Target, the MazG-like nucleotide pyrophosphohydrolase from Emilbogenvirinae: MNTPNRVRLDLISSTAQLIGMDVDEYRTAKALQAAFGEADFTVYVSAVTSMARGYVDALCWTQRAYDDDNADADLTLSDLGYGYDDLHPGTRARIIGELVALITAHPLAVRMYGANRRYSGCKGDAWSHFGHDYLLTRDGHGAGFWDRGLGDLGDYLTDIAKTMGEHDELSRDFDDPDNRLTDGETPR

Starting design, a 66-residue minibinder: MSFRKLLKKALKYLGYSESVIESVLDWRKEGRSPEEEQKFFLRLAKKYMHENGLDDDIDDLDFDDD

The site is mostly helical. The target's L108 and M112 form a hydrophobic center, with K30, A31, A34 and P107 on one side and D152, L153 and Y156 on the other. The binder covers it with its second and third helices and nearby loops. All structures and binding outcomes here are computed predictions, and none has been measured.

Round 1 changes F to W at position 41, in the binder's third helix, where phenylalanine rests against the target's L108 and M112. The variant's predicted binding falls far below that of the running best, the starting design. No reliable bound arrangement emerges, which suggests that the larger indole does not fit this space.

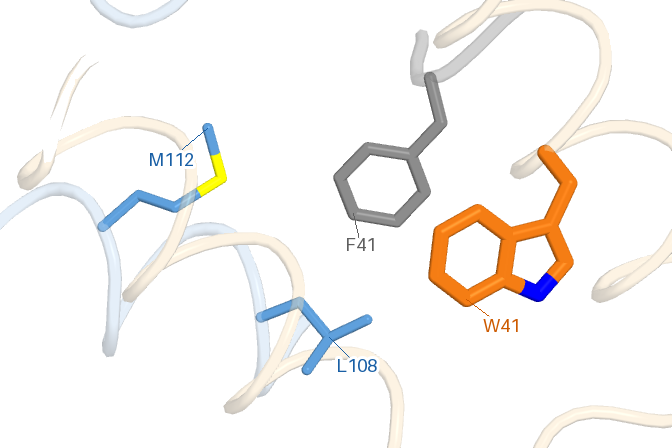
F to W at position 41, overlaid on the earlier pose, with the old side chain gray, the new one orange and the target's L108 and M112 blue. In every panel, a dashed line is a polar contact in that particular model; a bond that most other predictions lack is treated as absent in the text.

Round 2 changes E to S at position 36, a third-helix residue that only grazes the target's H106 and Y156. This binder is predicted to bind more strongly and becomes the running best. Serine grazes the same residues, while the binder's P34 loses its packing against the target's A105. The contacts do not explain the gain, though a small, neutral side chain may be easier to accommodate here.

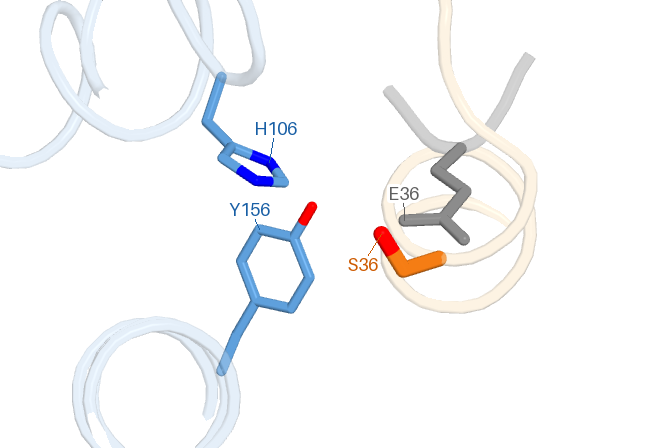
E to S at position 36, beside the target's H106 and Y156.

Round 3 changes S to P at position 36, E to I at 37 and F to N at 40. Next to the lightly engaged serine, E37 contacts the target's L108 and Y156, and F40 lies against its M112, D152, L153 and Y156. Modelled binding is greatly diminished, and the changes are dropped. The binder has no dependable placement. Lost aromatic packing, the missing glutamate or proline's backbone constraint could each be responsible.

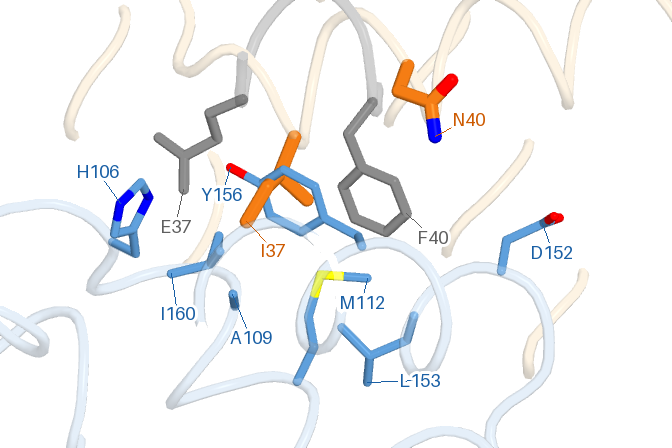
E to I at position 37 and F to N at 40, overlaid on the earlier pose near the target's H106, M112, L153 and Y156.

Round 4 changes S to I at position 33 and P to I at 34, in the loop before the third helix. The serine brushes the target's L108, and the proline its A105 and H106. The variant is expected to bind better, and both changes carry forward. I33 now packs against the target's L108 while I34 stays peripheral, and the binder's S23, V24 and E37 give up some contact. Added hydrophobic cover from I33 is a plausible cause, but neither change is tested alone.

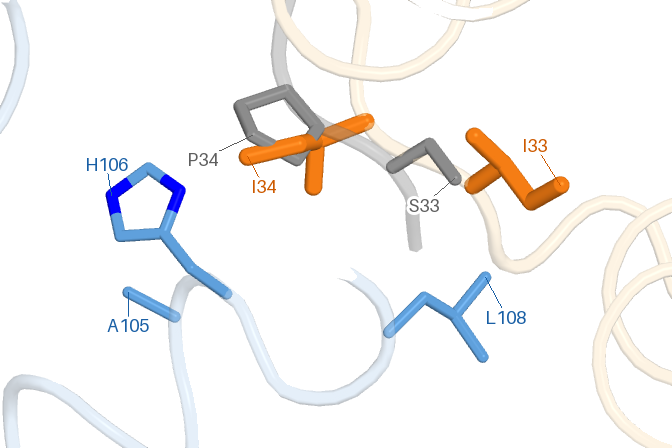
S to I at position 33 and P to I at 34, with the target's A105, H106 and L108.

Round 5 changes I to R at position 34 and E to W at 37. I34 skims the target's A105 and H106, while E37 contacts its H106 and Y156 and hydrogen-bonds to its A109 backbone. The pair is a large downgrade to predicted binding and is set aside. No convincing complex forms, possibly because bulky tryptophan cannot replace a carboxylate as the acceptor for a backbone amide.

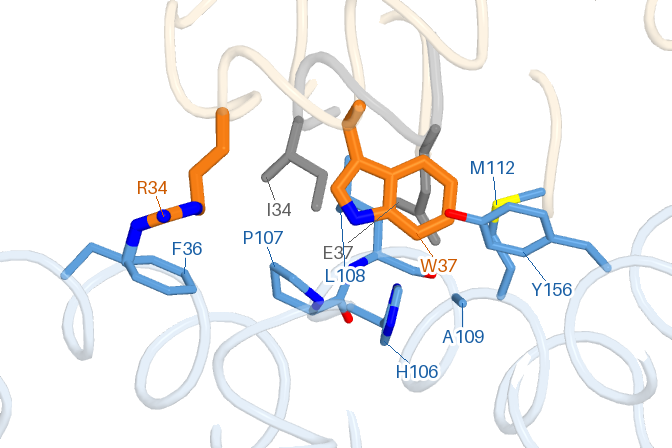
I to R at position 34 and E to W at 37, near the target's H106, L108, A109 and Y156.

Round 6 changes Y to D at position 16 and R to H at 32, both in loops. Y16 lies against the target's M112, A115 and N116, hydrogen-bonding to the last, and R32 sits near its like-charged K30. The binder's computed hold is far weaker, so the running best stands. The binding geometry is unresolved. Trading an aromatic ring for a short acid beside methionine seems the likelier cost.

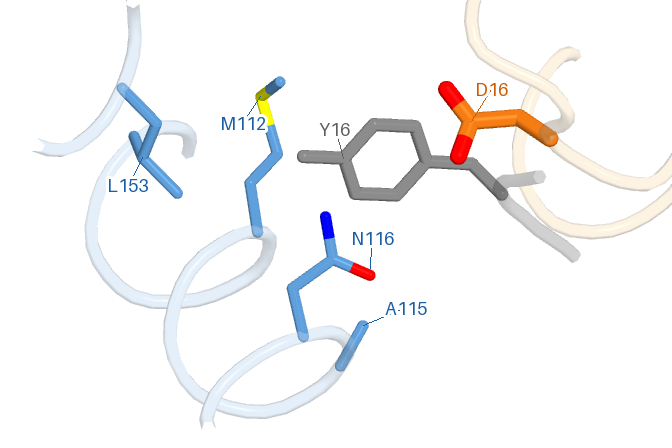
Y to D at position 16, overlaid on the earlier pose with the target's M112, A115, N116 and L153.

Round 7 changes Y to I at position 16, E to V at 37 and F to Y at 41. On the target, Y16 and F41 share M112, and E37 bonds to the A109 backbone. In prediction the variant badly underperforms the running best, and it is not kept. With no trustworthy complex, the cause is uncertain: side-chain hydrogen bonds are removed at 16 and 37, and a hydroxyl enters the hydrophobic center.

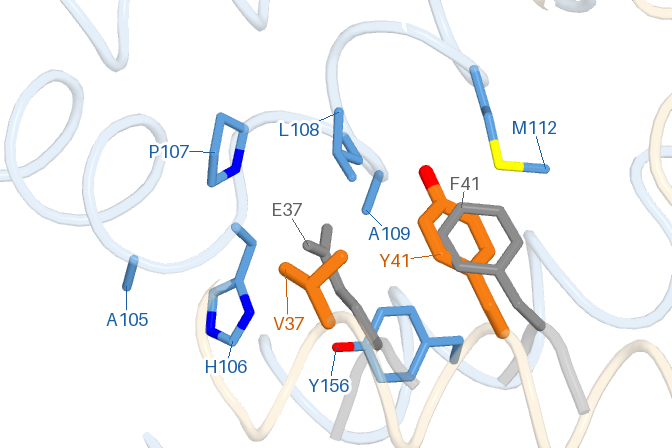
E to V at position 37 and F to Y at 41, near the target's L108, A109, M112 and Y156.

Round 8 changes S to D at position 19 and W to M at 27, in the second helix. S19 hydrogen-bonds to the target's R111, and W27 spans its K30, A31, A34, P107 and L108. This binder is predicted to bind far more weakly and is discarded. Aspartate hardly reaches R111, and methionine retains only L108. A flexible chain probably cannot cover the surface that the flat indole does, though the lost hydrogen bond may also matter.

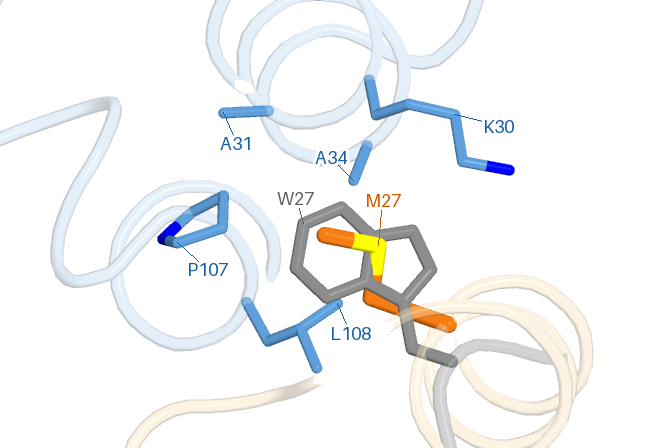
W to M at position 27, with the target's K30, A31, A34, P107 and L108.

Round 9 changes S to I at position 36 and K to H at 47. In the running best, S36 hydrogen-bonds to the target's Y156, and K47, farther along the third helix, forms a salt bridge with its D152. Modelled binding is sharply diminished, and neither change stays. Isoleucine makes only glancing contacts, histidine offers D152 a hydrogen bond instead, and the binder's E37 loses its bond to the target's A109. Weaker polar pairing at either position could account for the result.

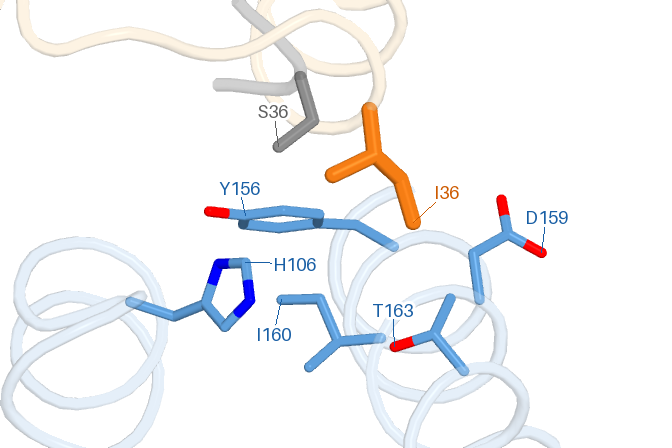
S to I at position 36, with the target's H106, Y156, D159, I160 and T163.

Round 10 changes S to A at position 23 and V to I at 24, in the second helix. S23 lightly touches the target's L108 and R111, and V24 rests on its L108. The variant is expected to bind better and becomes the running best. Alanine remains marginal, whereas isoleucine reaches the target's M112 as well as L108. Its extra carbon may fill out the center, although alanine's preference for helices could also help.

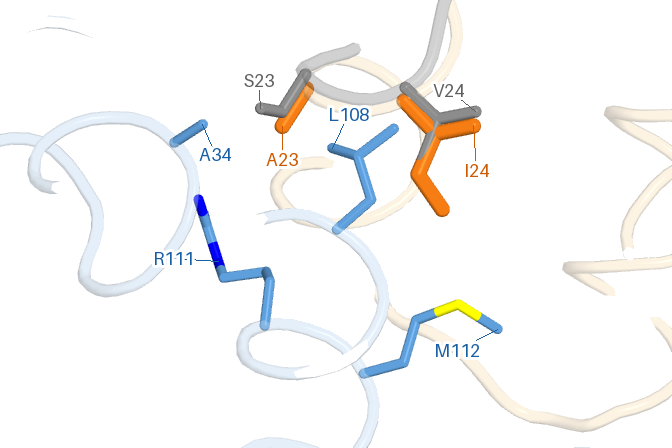
S to A at position 23 and V to I at 24, with the target's A34, L108, R111 and M112.

Round 11 changes A to L at position 23 and E to P at 37. A23 grazes the target's L108 and R111, while E37 engages its H106, L108, A109 and Y156. This is a steep downgrade to computed binding, and the running best is retained. The binder finds no clear docking position. Proline removes the carboxylate and may distort the helix, and leucine could add crowding.

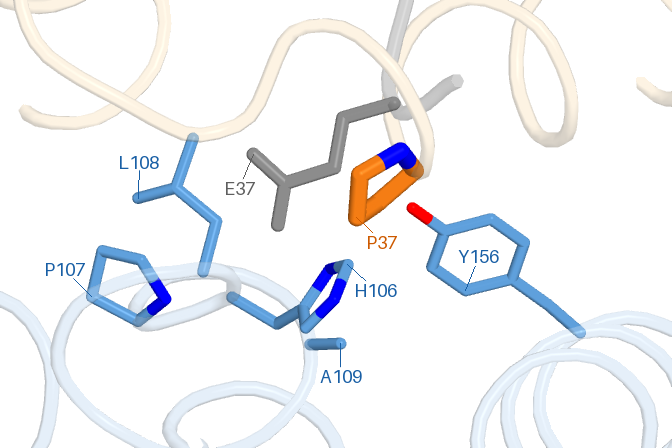
E to P at position 37, overlaid on the earlier pose with the target's H106, L108, A109 and Y156.

Round 12 changes S to E at position 36, where serine packs against and hydrogen-bonds to the target's Y156. The predicted hold is much weaker, so serine stays. Glutamate only brushes Y156, and the binder's neighboring E37 loses both its packing and its backbone hydrogen bond there. Together with round 2, this suggests that a small polar residue lets the helix settle against the tyrosine.

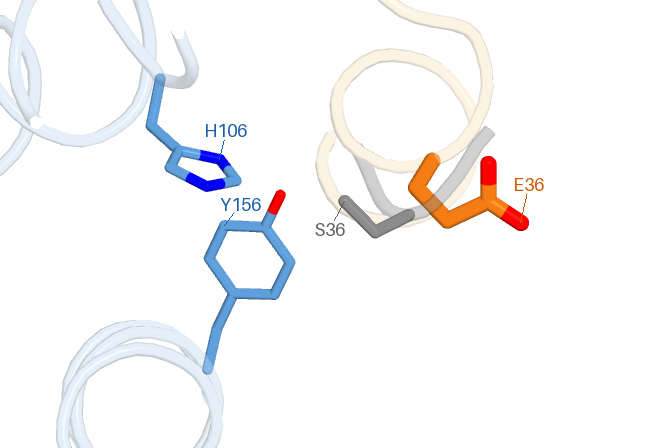
S to E at position 36, beside the target's H106 and Y156.

Round 13 changes I to P at position 34, H to R at 50 and F to W at 63. I34 leans on the target's A105, while H50 in the third helix and F63 in the tail make no lasting target contact. The variant's predicted binding outperforms the running best, and all three changes carry forward. P34 rests against the target's P107, and the binder's S36 gains a hydrogen bond to the target's H106 while losing packing against Y156. R50 and W63 stay off the interface. Proline may stiffen the loop usefully, but its effect is not isolated.

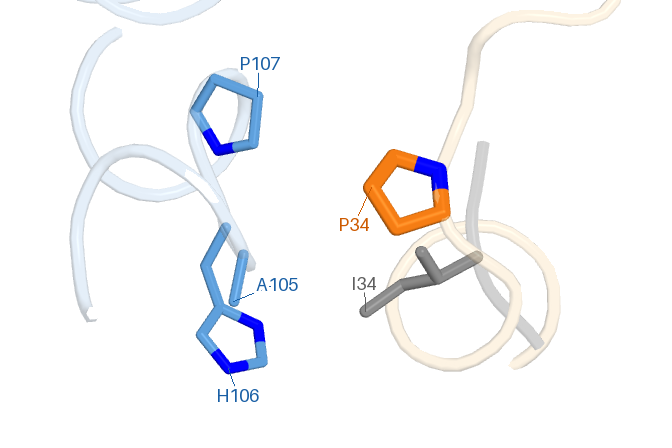
I to P at position 34, with the target's A105, H106 and P107.

Round 14 changes R to E at position 32, near the target's K30, and F to D at 41, which covers its L108 and M112. This binder is expected to bind far more weakly and is dropped. No credible complex results. Burying an acid in the hydrophobic center probably outweighs any relief of charge repulsion near K30.

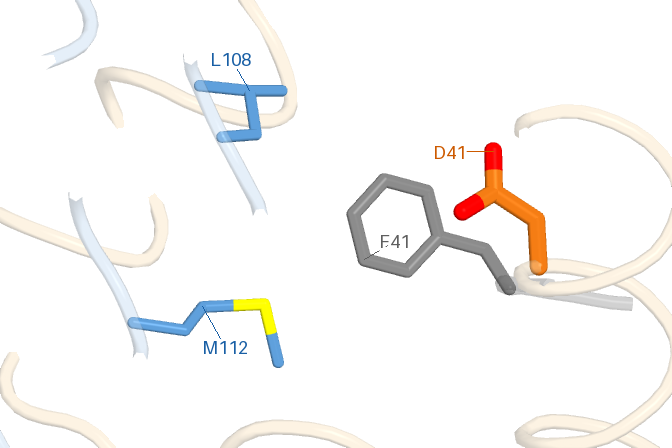
F to D at position 41, with the target's L108 and M112.

Round 15 changes L to F at position 11 in the first helix, R to N at 32, and R to K at 43 in the third. L11 skims the target's M112, R32 lies near its K30, and R43 brushes its Y156. Modelled binding is greatly diminished, and the changes are not kept. F11 and K43 make no sustained contact, N32 just reaches the target's R27, and the binder's I24 slips off M112. The bulkier F11 might shift the helices, but these modest contact differences do not explain so large a drop.

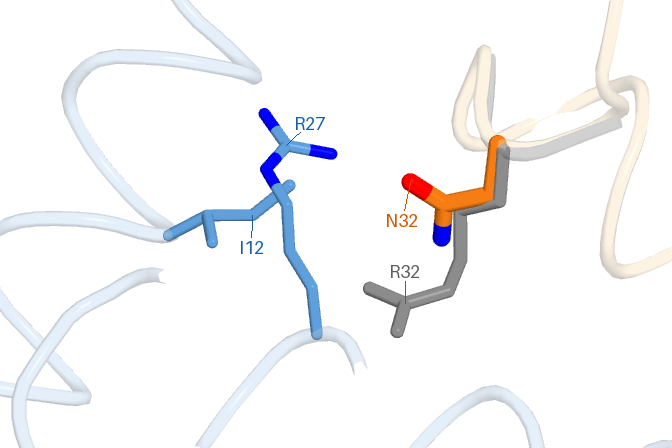
R to N at position 32, with the old binder overlaid on the new pose near the target's I12 and R27.

The best design overall comes from round 13 and is predicted to bind far better than the start: MSFRKLLKKALKYLGYSESVIEAILDWRKEGRIPESEQKFFLRLAKKYMRENGLDDDIDDLDWDDD

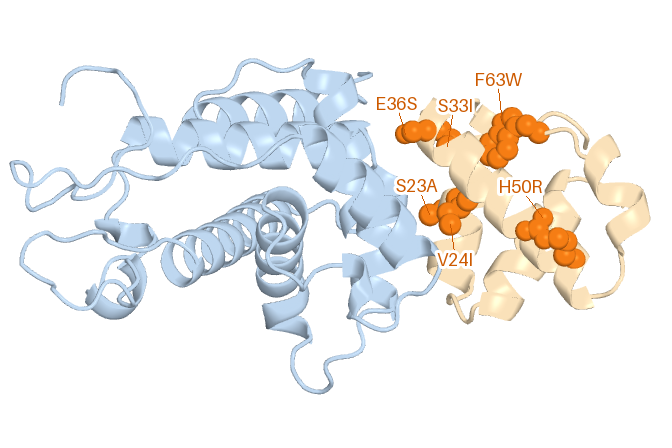
The whole final complex, with the target pale blue, the binder pale orange and the side chains that differ from the start as orange spheres.

The predictions favor close hydrophobic cover of the target's L108 and M112, supplied by the binder's F41, I24 and I33 and flanked by aromatics at 16, 27 and 40. Around that center they favor a small hydrogen-bonding serine at 36 for the target's H106 and Y156, glutamate at 37 for its L108 and A109 backbone, and lysine at 47 for its D152. Only the preferences at 36 and 41 rest on single changes; the others are inferred from contacts and combined changes. The predictions argue against extra bulk or polarity at 41, a larger or acidic residue at 36, replacing E37, and giving up the flanking rings.